Student: The target is L-dopachrome isomerase from Panagrolaimus, possibly just one domain of it, and the site is a largely helical patch. The binder is a nanobody.

Target sequence: MPIVKLYTNHKVTANFGKDFSAFLSTTLNKPSSGLFVIVKDQEALTLGGESDDRIVVLELKAVGILNNTSNIGYARAITEYLTQCIDVKPERCIIDFVLLDPAFIGRQGTTVEELLKIEK

Starting nanobody: QVQLVESGGGLVQAGGSLRLSCAASGFTHGITSMAWFRRAPGKEREFVAAILFSVNFAFYTDSVKGRFTISRDHAKNTVSLQMNSLRPEDTAVYYCAALEYNRRSKTYSEYWGQGTRVTVSA

The two are predicted to dock like this:
């Protein structure tokens, strides 16, 4: 159930979201059918008072897979991916990890908490 | 001193194949990924392919998917780019890049090779 939103001041290709979803599926060990990826490119962004160099801000919201140990691995893999394909410097790639409460996420007309009881 | 040395460029007819190689040396910290970029005459440098070591994941720009394959020699800090079904629009200088991560300073360093020329004739 990851919900991922990427903001960048760079213009990305039409297939970027699909390609990033495939990468995230591998990195998070989640099927791509369960990933929501929102891409906001060409945004007016400023980091440290500067907007001329490339910036990426990523919100990664998920149930059950986020903790400090895992987040270190996720942050490295995601930063390395974005550095290569967007040509953003690693220090200008910021990731906001948000652990979601499954009782507060609606899907399929019920909560994720209820869905998790069925998938056992 | 850190060095990236590309090899394998040359002249080839459309539909042909080339294999590029990039040897990395002189790194004091861990290389976390290696990539190929290219610059065609009069154009900006563009991403071609990369392999991330931490998650063993290779990815490509759309125009080369199914034709190019990036691979890593695990015993060496060497990556290769197998380029099949080459087209005139693949003509460019191909650059190797590497990303190094220093766990103590928690910083990345980017390194670039000098490039190897690939020319694909019609």

Tutor: The structures and each shift in binding come from computation, with no measurement to confirm them. Numbering runs sequentially along each chain, without an antibody scheme.

Student: Does p.Leu99Ile make the nanobody less effective at binding?

Tutor: Yes, it is predicted to be far less effective. Leu99, in the binder's CDR3 loop, rests against target Glu80, while the variant has no reliable placement. Isoleucine branches nearer the backbone, which may fit poorly here.

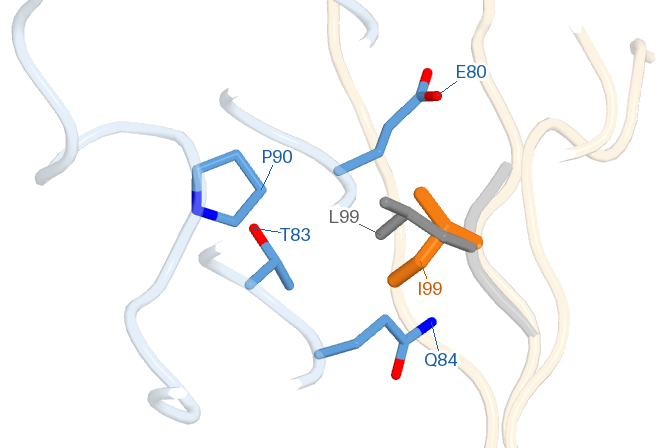
p.Leu99Ile overlaid on the earlier pose near target Glu80 and Thr83, with the old side chain gray, the new orange and target residues blue. Dashes in these pictures mark polar contacts in a single prediction; a bond that most other predictions lack is treated as absent in the text.

Student: Any binding benefit from p.Tyr108Val?

Tutor: None; it's a large predicted liability. The binder's CDR3 Tyr108 lies against target Glu80 and Pro90. Valine is probably too short to span them, though the variant's position is uncertain.

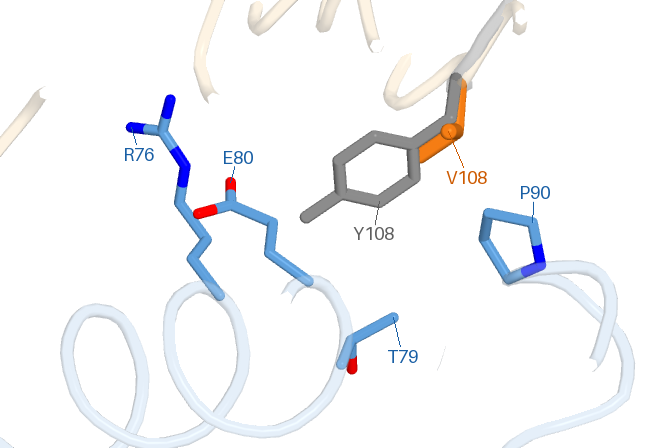
p.Tyr108Val overlaid on the earlier pose, near target Glu80 and Pro90.

Student: Would swapping the running best for the p.Leu99His variant improve our hit?

Tutor: No, it's a major predicted setback. No dependable arrangement emerges, but a rigid, polar ring may be unable to settle against target Glu80 as leucine does.

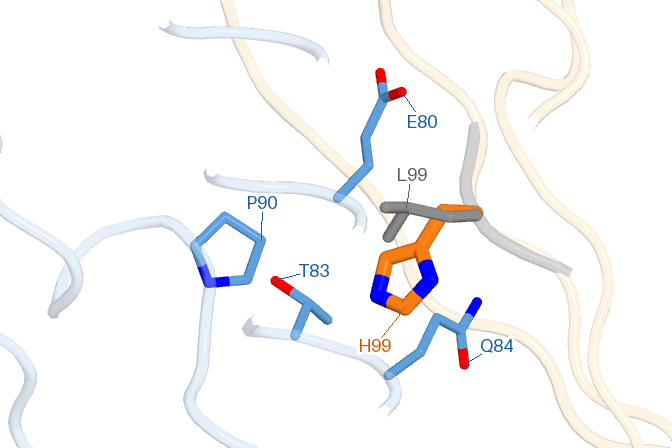
p.Leu99His overlaid on the earlier pose, near target Glu80 and Gln84.

Student: Will the target be bound less tightly after p.Tyr108Thr?

Tutor: Yes, far less tightly in the prediction, with the new contacts unresolved. Threonine is roughly valine's size, and its hydroxyl apparently cannot replace a ring against target Glu80 and Pro90.

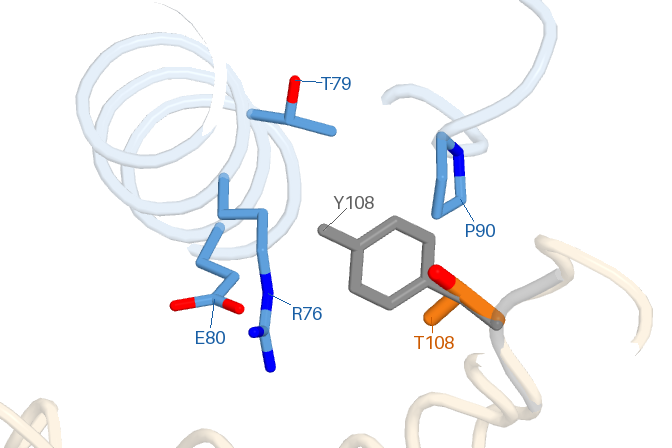
p.Tyr108Thr overlaid on the earlier pose, near target Glu80 and Pro90.

Student: Does p.Phe57Ser with p.Tyr108Asp compromise binding relative to the running best?

Tutor: Yes, predicted binding suffers badly. The binder loses its CDR2 ring against target Phe23 and Thr26, and aspartate could repel target Glu80. The complex is uncertain, and this trial cannot apportion blame.

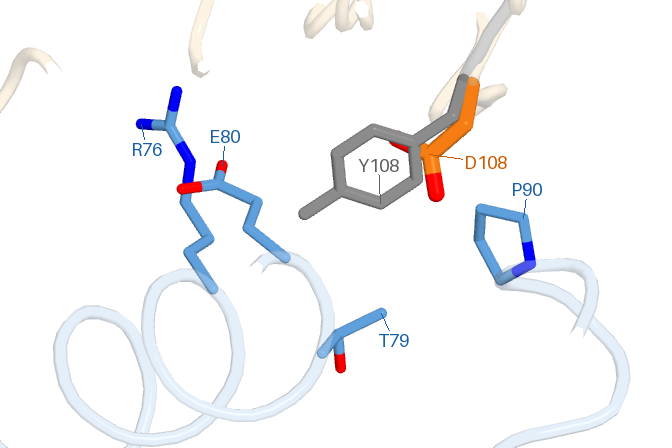
p.Tyr108Asp overlaid on the earlier pose, near target Arg76 and Glu80.

Student: What does p.Leu52Asp do to affinity?

Tutor: It sharply reduces predicted affinity. The binder's CDR2 Leu52 nestles among target Phe23, Glu80 and Tyr81. The variant cannot be placed reliably, but burying a negative charge beside aromatic rings and another acid is probably costly.

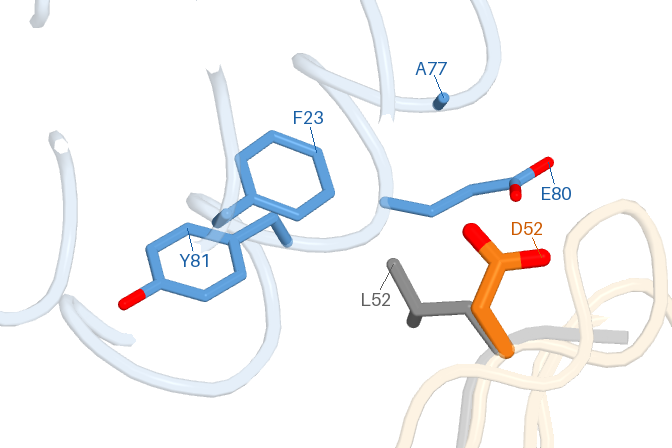
p.Leu52Asp overlaid on the earlier pose, near target Phe23, Glu80 and Tyr81.

Student: Do p.Phe57Val and p.Tyr101Thr together render the binder less effective?

Tutor: Yes, much less effective, as modelled, with no trustworthy placement. Binder Phe57 meets target Phe23 and Thr26, and CDR3 Tyr101 meets target Arg76. Shrinking either ring could cost packing.

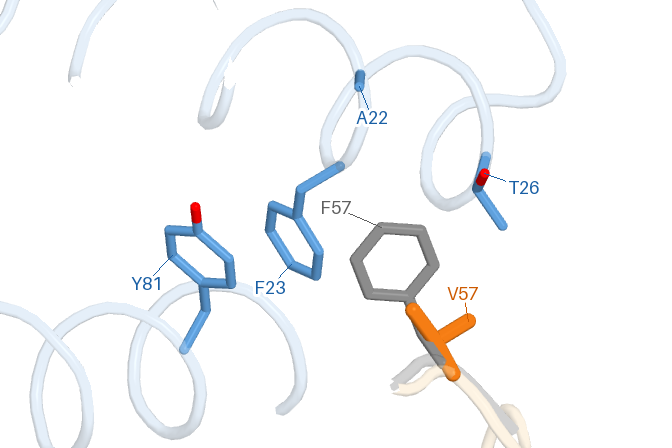
p.Phe57Val overlaid on the earlier pose, near target Phe23 and Thr26.

Student: Any benefit from p.Ser54Arg plus p.Tyr108Arg?

Tutor: None; the pair is a severe predicted liability. The binder's CDR2 Ser54 only grazes target Ala77 and Glu80. Losing the Tyr108 ring may suffice as an explanation, but the new contacts are unknown and neither arginine is tested alone.

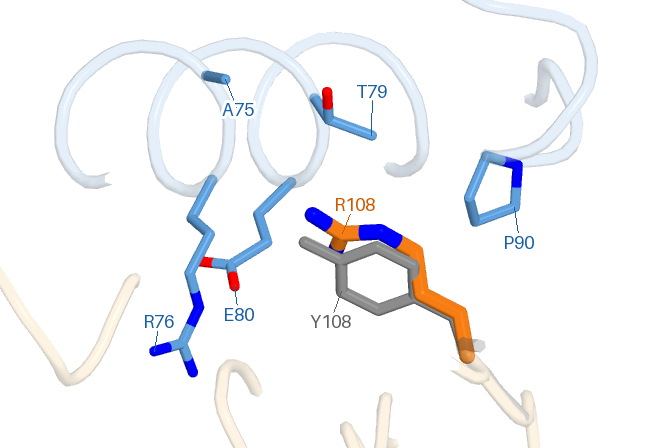
p.Tyr108Arg overlaid on the earlier pose, near target Arg76 and Glu80.

Student: Would adopting p.Leu99Ser improve our hit?

Tutor: No, it's a large computed setback, leaving the binder's position in doubt. Serine probably lacks the reach that brings leucine to target Glu80.

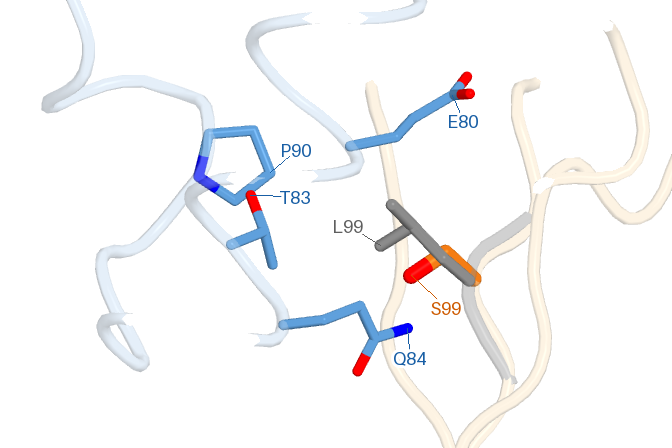
p.Leu99Ser overlaid on the earlier pose, near target Glu80 and Thr83.

Student: Will the target be held less tightly after p.Ser54Gly and p.Tyr108Met?

Tutor: Yes, the expected hold is far weaker, with no clear bound arrangement. Methionine is hydrophobic but offers target Glu80 and Pro90 no flat ring, and glycine might also loosen CDR2.

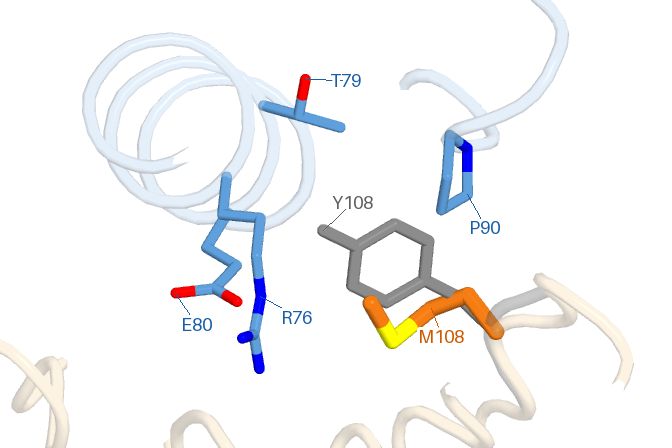
p.Tyr108Met overlaid on the earlier pose, near target Glu80 and Pro90.

Student: Does p.Tyr101Gly compromise binding?

Tutor: Yes, predicted binding is worse, though less drastically than in the preceding trials. Glycine removes the ring that leans on target Arg76. That contact seems useful, although the variant's own placement is uncertain.

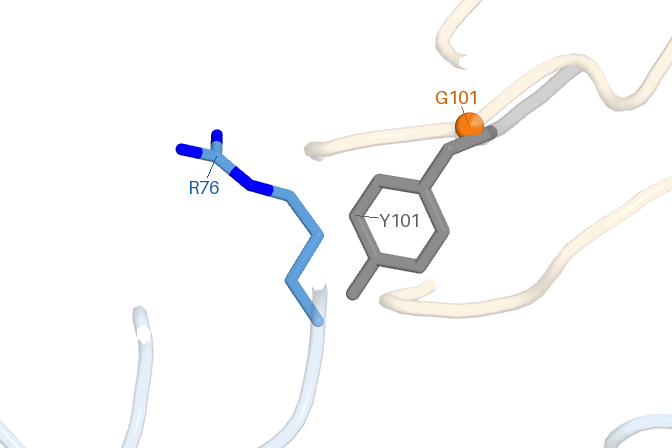
p.Tyr101Gly beside target Arg76.

Student: What do p.Val55Ile and p.Leu99His together do to affinity?

Tutor: They greatly reduce computed affinity, and no reliable complex emerges. The binder's CDR2 Val55 only brushes target Phe23, Thr27 and Ala77. His99 is already damaging alone, and Ile55 fails to rescue it. The starting design remains the running best.

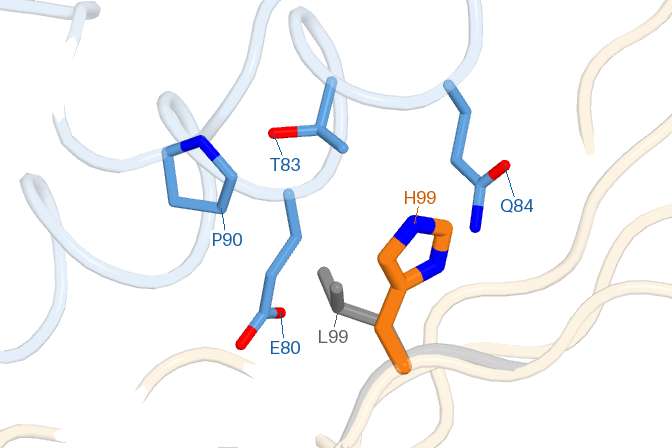
p.Leu99His overlaid on the earlier pose, near target Thr83 and Gln84.

Student: Does p.Phe57Tyr with p.Leu99Arg make the binder less effective?

Tutor: No, it is predicted to be more effective, and both substitutions enter the running best. Binder Tyr57 keeps the packing against target Phe23 and Thr26, adds Ala22, and hydrogen-bonds to the Phe23 backbone. Binder Arg99 trades leucine's contact with target Glu80 for a hydrogen bond to Thr83, plausibly because its long, flexible chain carries a polar tip that far.

Elsewhere, binder Ser33 loses its hydrogen bond to target Gln84, and framework Phe47 loses its packing against target Gln84 and Cys85. This trial alone cannot credit either substitution.

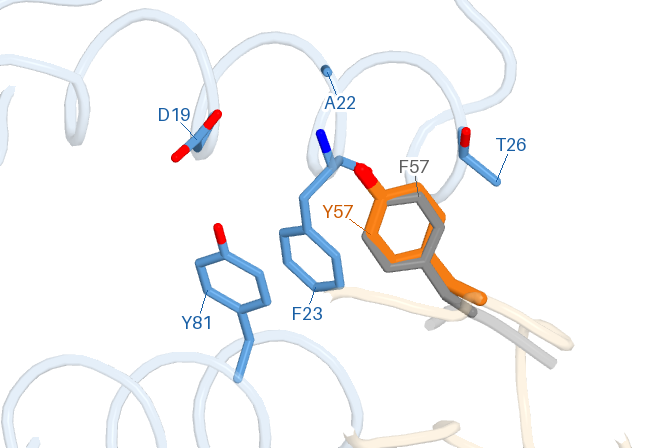
p.Phe57Tyr beside target Ala22, Phe23 and Thr26.

Student: Any binding benefit from p.Thr32Ser with p.Tyr57Phe?

Tutor: No real benefit or harm is predicted, so the running best keeps Thr32 and Tyr57. In the binder's CDR1, serine preserves threonine's hydrogen bond to target Glu80. Binder Phe57 loses the backbone hydrogen bond but still covers target Ala22, Phe23 and Thr26, while binder Tyr101 regains contact with target Arg76. This suggests that the Tyr57 hydroxyl is dispensable and Arg99 matters more to the preceding gain, although Ser32 clouds the comparison.

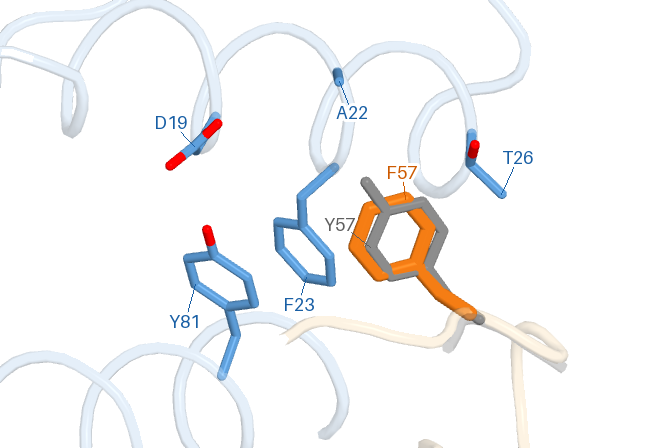
p.Tyr57Phe beside target Ala22, Phe23 and Thr26.

Student: Would a variant with p.Ser33His and p.Phe59Val improve on the running best?

Tutor: No, it's a severe predicted setback. The binder's CDR1 Ser33 just skims target Glu80, whereas its CDR2 Phe59 sits against target Tyr81, Gln84 and Cys85. Histidine might crowd the interface or valine leave a gap; with paired substitutions and no dependable structure, the cause stays open.

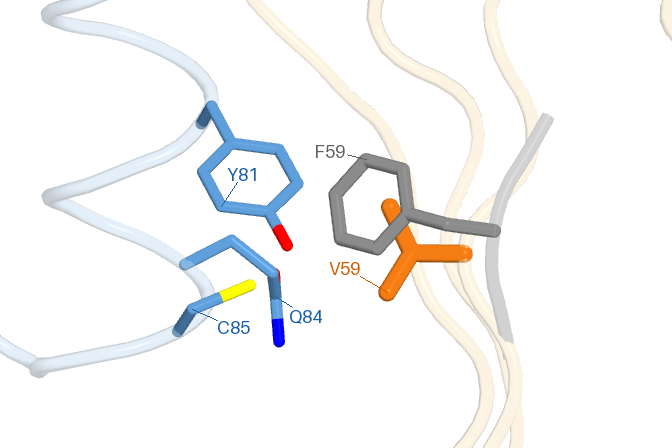
p.Phe59Val beside target Tyr81, Gln84 and Cys85.

Student: Will the target be bound less tightly after p.Tyr108Trp?

Tutor: No, more tightly, by prediction, and the substitution joins the running best. Binder Trp108 retains target Glu80 and Pro90 and also reaches Arg76, probably because its double ring offers a broader face. Binder Ser33 now rests against target Glu80 and hydrogen-bonds to it, and binder Tyr101 picks up target Arg76. Binder Val55 gives up its packing against target Ala77.

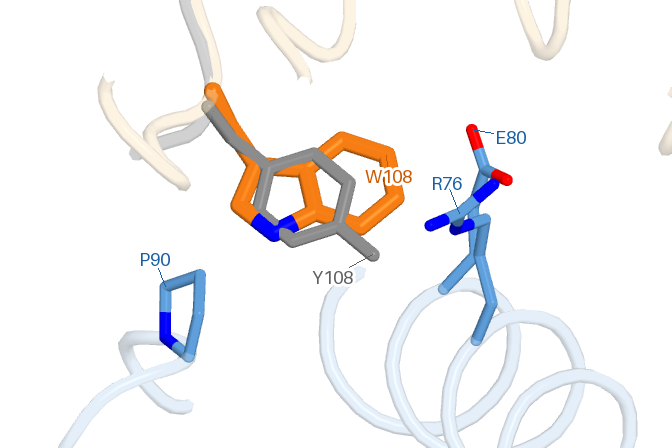
p.Tyr108Trp beside target Arg76, Glu80 and Pro90.

Student: Which design is best overall?

Tutor: The one carrying p.Phe57Tyr, p.Leu99Arg and p.Tyr108Trp. It is predicted to bind far better than the start, with moderate confidence in its modelled interface.

Its sequence: QVQLVESGGGLVQAGGSLRLSCAASGFTHGITSMAWFRRAPGKEREFVAAILFSVNYAFYTDSVKGRFTISRDHAKNTVSLQMNSLRPEDTAVYYCAAREYNRRSKTWSEYWGQGTRVTVSA

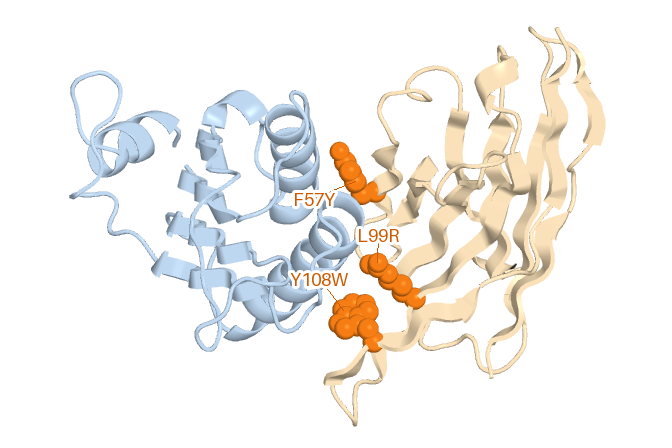
The whole final complex, with the target pale blue, the binder pale orange and the side chains that differ from the start as orange spheres.

Student: What does this target want from a binder?

Tutor: The predictions favor broad packing against its helices. That means a large aromatic at binder position 108, preferably tryptophan, across target Arg76, Glu80 and Pro90, with binder Tyr101 also against Arg76. In CDR2, they favor leucine at 52 and either tyrosine or phenylalanine at 57, around target Phe23. Binder Phe59 seems worth keeping against target Tyr81, though it is never changed alone.

Polar contacts complete the modelled interface. Binder Arg99 reaches target Thr83, and small hydroxyl residues at binder positions 32 and 33 hydrogen-bond to target Glu80. In the framework, Asp62 hydrogen-bonds to target Asn15 and Lys65 forms a salt bridge with target Asp19, though neither is varied.

The predictions argue against small side chains at binder position 108, aspartate at 52, glycine at 101, and isoleucine, histidine or serine at 99.